Client: A tyrosine on one strand of my target meets two loops of my nanobody. The target is a fungal homolog of translationally-controlled tumor protein.

Target: MLIYKDILTGDEIISDSYNLKEIDGVVYEADCTKITVGGESFDTGANASAEEQEEGAEDSAETKIDVVYSFRLNETGFDKKGYLTYLKGYMKAVKDGLKKKGADEATIKDFETKASGYAKKIISNFKDYEFFTGESMNPDGMIVLLNYREDGVTPYVTVWKHGLEEMKV

Starting nanobody: QVQLQESGGGLVQAGGSLRLSCAASGNTSILNRMGWYRQAPGKEREFVAAISESGKTHYADSVKGRFTISRDNAKNTVYLQMNSLKPEDTAVYYCASGALRYWGQGTQVTVSS

Folding the sequences together gives this model.
């Protein structure tokens, strides 16, 4: 199994258990599922232990988005100006990381062009996104985006391809 | 911290109407998309309707044309107008944030024949 980690913070962001679809050469999009945590709908082996206390044995099921729960992503907020300011700094940090790995000027320019194009898409639909930090809550790391597909029910996340590094586990 | 509180549930005859409200309080600046879900006894919780901060709406097929979701961003409140109610609409109705991190306590809707 591959874990994708934030190159800036080391936070675990997502894994290859998700169907990561490369979009515009610059991001991965991954459909998420709604999961039930707690309650009777789970196999009781994990939640039925007497030592697991009350928090793991709630009488009613809670519905959560799987990637947000599994990778302990933390919800945060932005206005449009704040997001653009953040993104400028983030893209510079990712670009610097590419340079350290030996990427040539053509590769760097390609990244910048593709990232700018996708960012316009985010800004055009800004009010439809929800924003998450990794587990560390580091404001300079990757901000994972959550939106819903056109069906209105399928959640999906967007992560920056060049801001991730693979870890085999 | 966000708190969601539903209201407006009750008992109604088939063909009747109810209007549910979901008031959000606390750190509401992180709330963009809001939705309604329902859970009947012995069934899994199911999607009913959702509305984005910009006003874009989505509905489950079972409620299209009968239910209308709306919001008042100044009041941090989301509404569900339920018309032409049927006995199969009987459930506890829950308000939730778009990331499904925050849920209300639920409000009972009972539709008698």
């Amino acid at each position: 199994m591959l874990i994708y980690k934030d190159i800036l913070t080391g936070d675990e962001i997502i894994s290859d258990s998700y169907n990561l679809k490369e979009i515009d050469g610059v991001v991965y999009e991954a459909d998420c599922t709604k999961i039930t945590v707690g309650g009777e709908s789970f196999d009781t082996g994990a939640n039925a232990s007497a030592e697991e206390q009350e928090e793991g044995a709630e009488d009613s099921a809670e519905t959560k988005i799987d990637v947000v729960y599994s990778f302990r992503l933390n919800e945060t907020g932005f206005d449009k100006k704040g997001y653009l300011t953040y993104l400028k700094g983030y893209m510079k940090a990712v670009k610097d990381g590419l340079k350290k790995k030996g990427a040539d000027e053509a590769t760097i320019k390609d990244f910048e062009t593709k990232a700018s194009g996708y960012a316009k898409k985010i800004i055009s639909n800004f009010k439809d996104y929800e924003f998450f930090t990794g587990e560390s809550m580091n404001p300079d790391g990757m901000i994972v985006l959550l939106n819903y597909r056109e069906d209105g029910v399928t959640p999906y996340v967007t992560v920056w391809k060049h801001g991730l590094e693979e870890m085999k586990v | 911290q966000v708190q969601l509180q539903e209201s407006g549930g009750g008992l109604v005859q088939a063909g009747g109407s109810l209007r549910l409200s979901c008031a959000a309080s606390g750190n509401t600046s992180i709330l963009n998309r809001m939705g309604w879900y329902r859970q009947a006894p012995g069934k899994e919780r199911e999607f009913v309707a959702a509305i984005s901060e910009s006003g874009k709406t989505h509905y489950a097929d079972s409620v299209k044309g009968r239910f209308t979701i709306s919001r008042d961003n100044a009041k941090n409140t989301v509404y569900l107008q339920m018309n032409s109610l049927k006995p199969e609409d009987t459930a506890v109705y829950y308000c939730a944030s778009g990331a499904l991190r925050y849920w209300g306590q639920g409000t009972q809707v009972t539709v008698s024949s």

Consultant: That is target Y148, numbering each chain sequentially rather than by an antibody scheme. Binder R33 in CDR1 lies against it, and the backbone of binder G98 in CDR3 hydrogen-bonds to it. Every structure and outcome here is a computed prediction, not a measurement.

Client: What is the expected outcome of G98→R?

Consultant: Probably much weaker binding. The mutant has no reliable docked pose. Glycine lacks a side chain, which may be what lets this backbone approach target Y148.

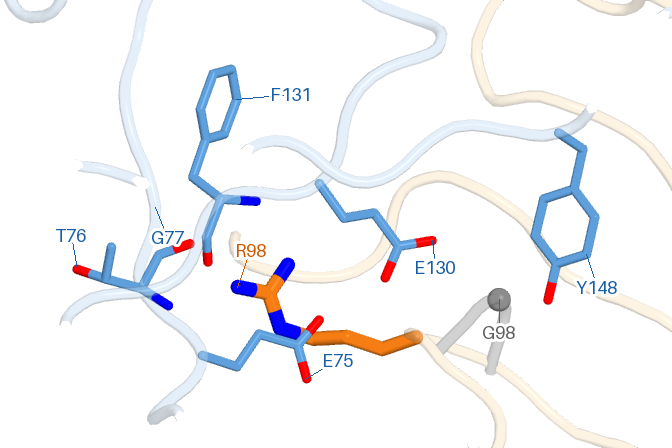
G98→R laid onto the earlier pose, with the old residue gray, the new orange, and target residues including E130 and Y148 blue. Dashes in these pictures mark polar contacts in a single prediction; the text follows the consensus of the predictions, so the two can differ.

Client: Does I30→E in CDR1 strengthen the binder's hold?

Consultant: No, predicted binding stays roughly where it was, so I30 remains. Contact with target T76 gives way to a like charge near target E75, while binder N32 gains contact with target K127. These effects may be small or may cancel.

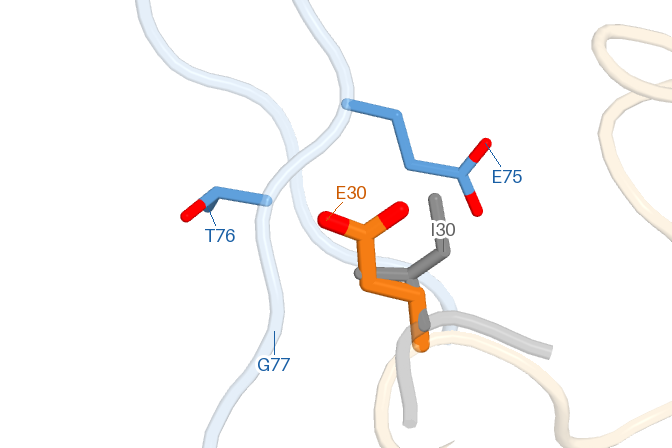
I30→E beside target E75, T76 and G77.

Client: What would you anticipate from R33→K?

Consultant: A large predicted decline. Arginine rests on target Y148 and hydrogen-bonds to the target's G152 backbone, whereas lysine yields no convincing complex. Positive charge alone seems insufficient.

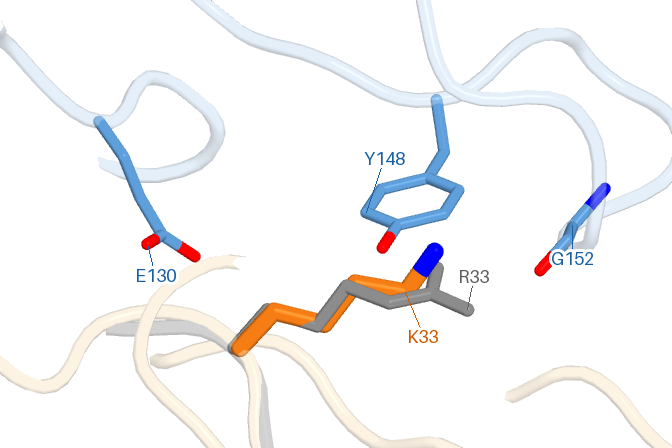
R33→K laid onto the earlier pose, with target E130, Y148 and G152.

Client: What is expected of R33→Y?

Consultant: Probably greatly diminished binding. A ring could in principle stack on target Y148, but no dependable pose emerges to replace arginine's contacts.

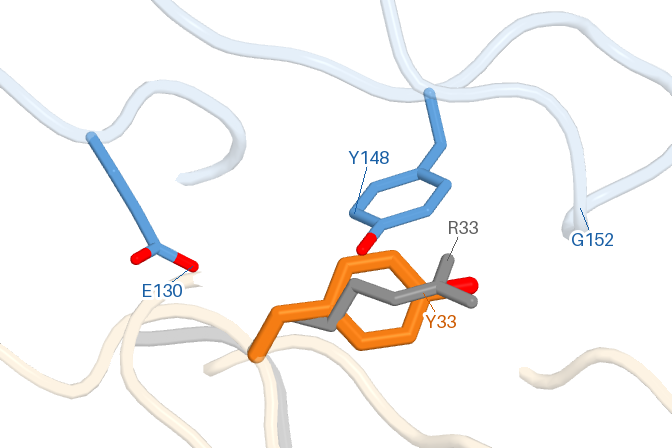
R33→Y overlaid on the earlier pose, with target E130, Y148 and G152.

Client: Does G98→H tighten binding?

Consultant: No, modelled binding gets far weaker, and the binder cannot be placed with confidence. The ring may crowd the spot where glycine's backbone meets target Y148.

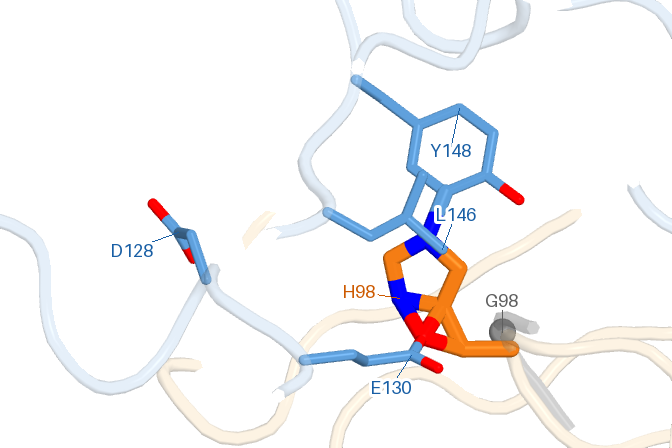
G98→H with target D128, E130, L146 and Y148.

Client: And if I try G98→K?

Consultant: Expect a steep decline, again without a trustworthy pose. Even a flexible side chain appears too much for that close approach to target Y148.

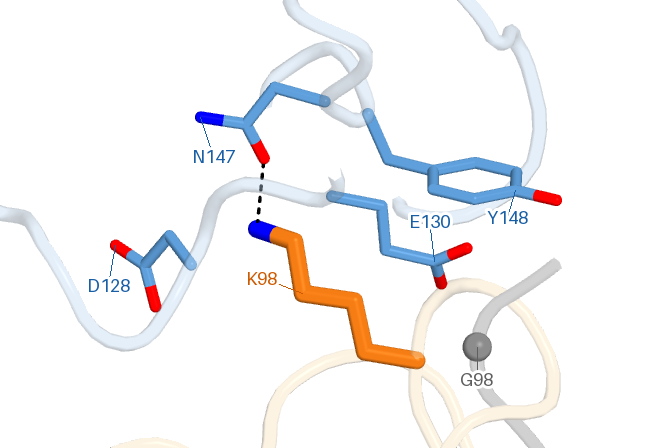
G98→K with target D128, E130, N147 and Y148.

Client: What is the likely outcome of R33→L?

Consultant: Probably much poorer binding, with no settled pose. Leucine is hydrophobic, but lacks arginine's reach and its hydrogen-bond donors for target G152. The starting nanobody remains the best design so far.

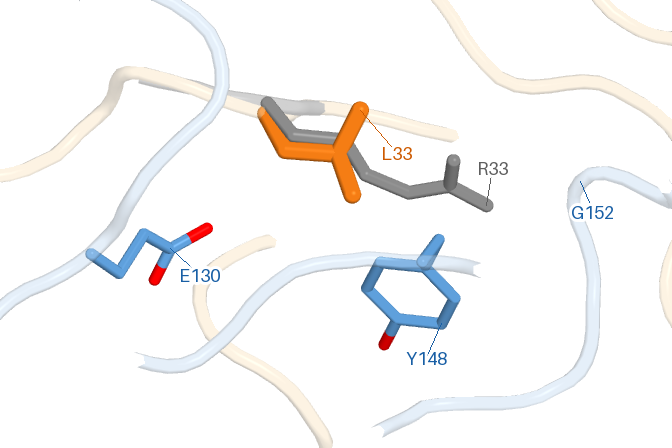
R33→L laid onto the earlier pose, with target E130, Y148 and G152.

Client: Does A99→S in CDR3 strengthen the hold?

Consultant: Yes, predicted binding strengthens, making this the best design so far. Serine keeps alanine's contact with target F132 and hydrogen-bonds to target E75, although the backbone bond to target E130 drops out. A small hydroxyl plausibly suits the carboxylate without disturbing the packing.

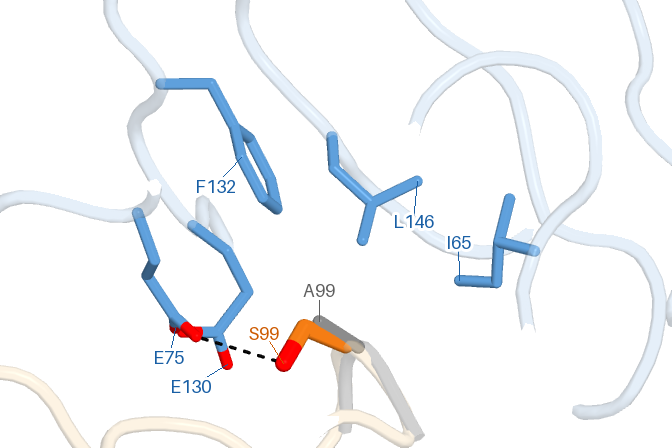
A99→S with target E75, E130 and F132.

Client: What would you anticipate from L100→R, next door?

Consultant: A large predicted decline, with no credible pose. Leucine nestles against target K34 and I65, and arginine may bring unwelcome charge to that lysine and its hydrophobic neighbor.

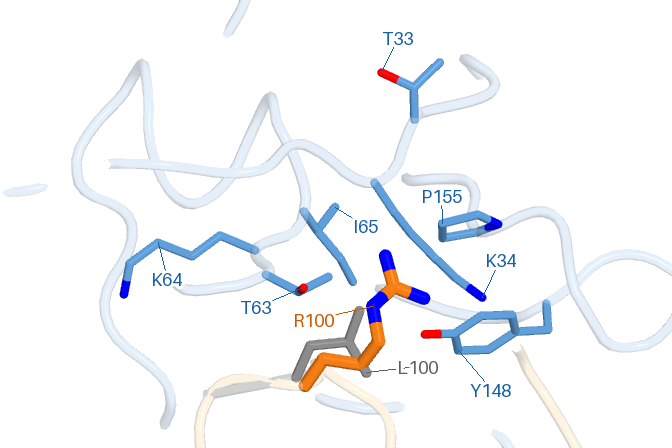
L100→R overlaid on the earlier pose, near target K34, T63, K64 and I65.

Client: What should I expect from N32→R in CDR1?

Consultant: Probably improved binding, so R32 joins S99 in the best design so far. Asparagine hydrogen-bonds to the target backbone at Y129. Arginine instead bonds to it at F78 and F126 and lies along target E130, where its length and charge likely help. Meanwhile, binder S99 gains a backbone bond to target E130 and binder R33 loses one.

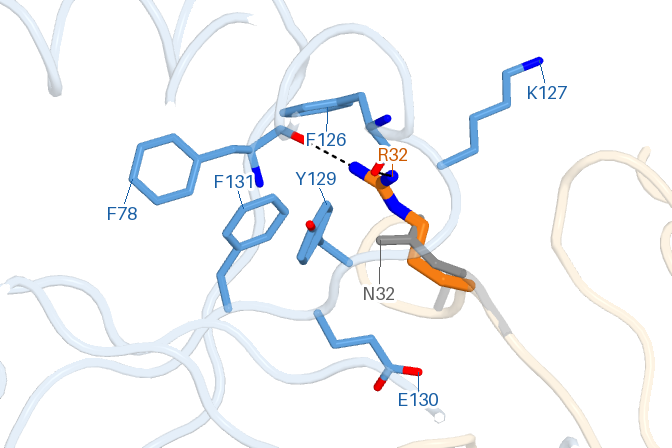
N32→R with target F78, F126, Y129 and E130.

Client: With those in place, does R33→Y strengthen binding?

Consultant: No, computed binding gets far weaker. Tyrosine does touch target Y148 and makes a backbone bond to target E130, while binder Y37 bonds to target K34. But the bond to target G152 is gone, suggesting that packing cannot replace it.

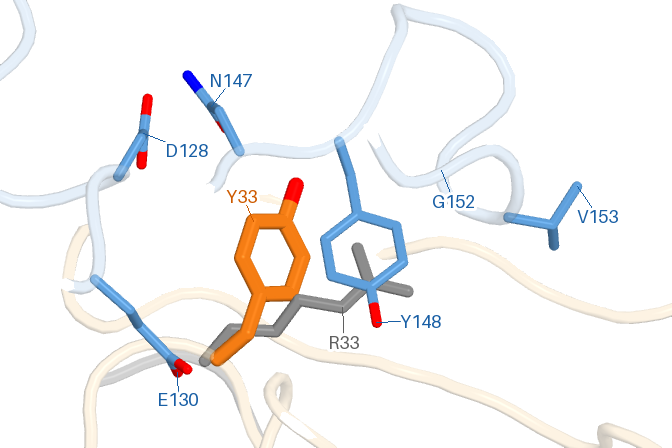
R33→Y with target E130, Y148, G152 and V153.

Client: Suppose I try L100→F?

Consultant: I would predict a decline. Leucine now touches target K34, T63, K64 and I65. Phenylalanine misses K64, and binder W103 loses its hydrogen bond to the target's T63 backbone. The rigid ring may fit this surface less snugly.

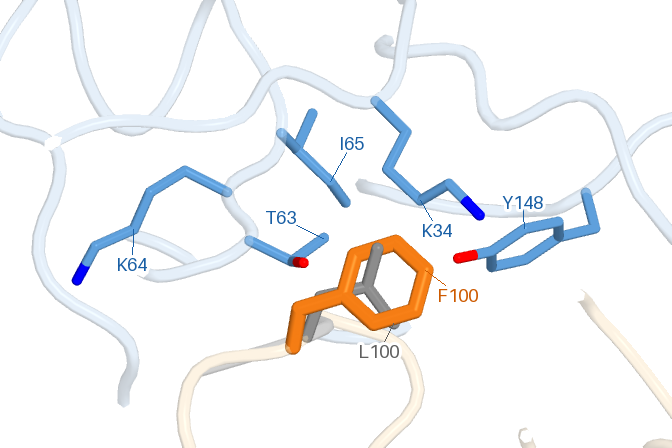
L100→F with target K34, T63, K64 and I65.

Client: What is the expected outcome of L100→K?

Consultant: Probably sharply diminished binding. Leucine's packing gives way to an uncertain pose, perhaps because target K34 and K64 repel another positive charge.

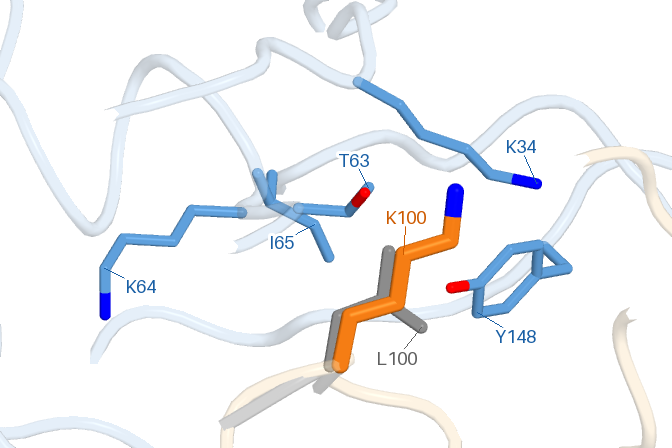
L100→K laid onto the earlier pose, near target K34, K64 and I65.

Client: Does S52→T in CDR2 firm up the grip?

Consultant: No, predicted binding is about the same, so S52 stays. Either residue only grazes target D128, which seems to leave the extra methyl little to do.

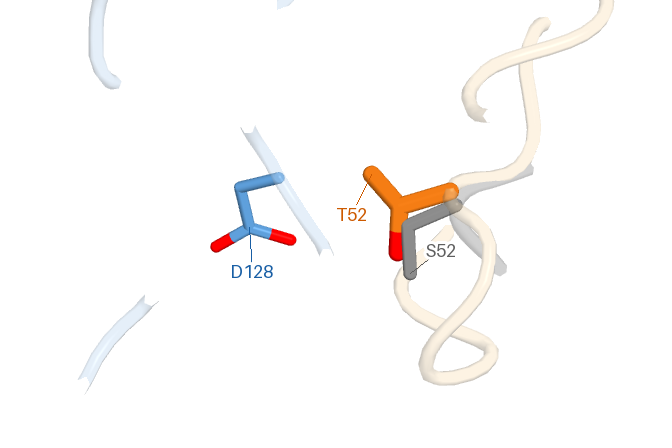
S52→T beside target D128.

Client: What would you anticipate from R101→S in CDR3?

Consultant: A predicted improvement, and the substitution is carried into the best design so far. Arginine hardly contacts target E75, whereas serine hydrogen-bonds to it. Binder framework residue Y37 also gains a bond to target K34. A well-placed hydroxyl apparently offers more than a loosely placed opposite charge.

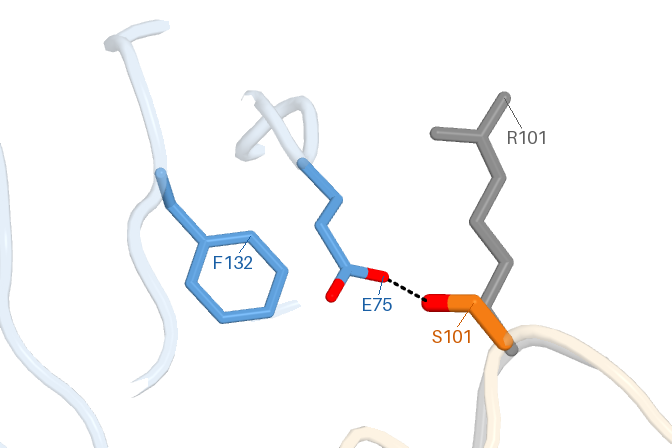
R101→S with target E75 and F132.

Client: What is expected of H58→Q in CDR2?

Consultant: Probably diminished binding, so H58 stays. Histidine covers target D151 and G152, but glutamine keeps only G152. Binder S54 gains contact with target K127, yet binder R32 and Y37 lose their bonds to target F78 and K34, respectively. The ring may help seat the whole binder.

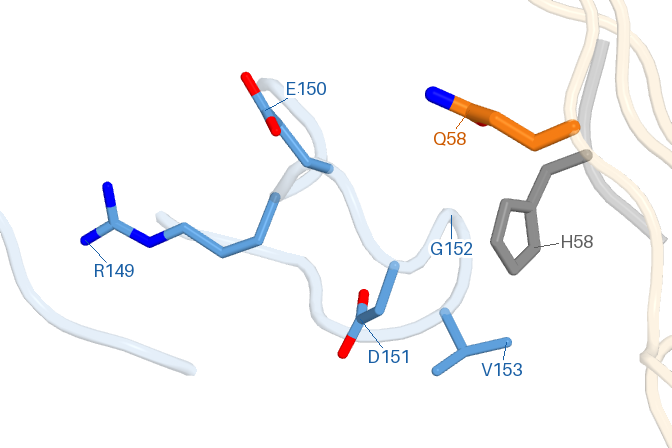
H58→Q with target E150, D151, G152 and V153.

Client: Which design comes out best overall?

Consultant: The mutant combining A99→S, N32→R and R101→S. It is predicted to bind far better than the start, with a confidently modelled interface.

Its sequence: QVQLQESGGGLVQAGGSLRLSCAASGNTSILRRMGWYRQAPGKEREFVAAISESGKTHYADSVKGRFTISRDNAKNTVYLQMNSLKPEDTAVYYCASGSLSYWGQGTQVTVSS

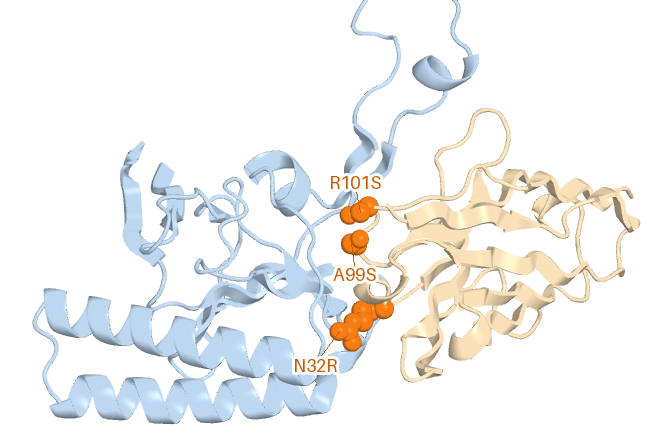
The whole final complex, with the target pale blue, the binder pale orange, and side chains that differ from the start as orange spheres.

Client: So what does this target want from a binder?

Consultant: The predictions favor arginines at binder positions 32 and 33, lying along target E130 and Y148 and reaching the target backbone. In CDR3 they favor glycine at 98 beside target Y148, serines at 99 and 101 for target E75, and leucine at 100 against target K34 and T63 to I65. Histidine at binder 58 suits the target's D151–G152 loop, while binder positions 30 and 52 tolerate the single substitution tried at each.

They argue against large side chains at binder 98, positive charge or phenylalanine at 100, glutamine at 58, and replacing R33, even with lysine.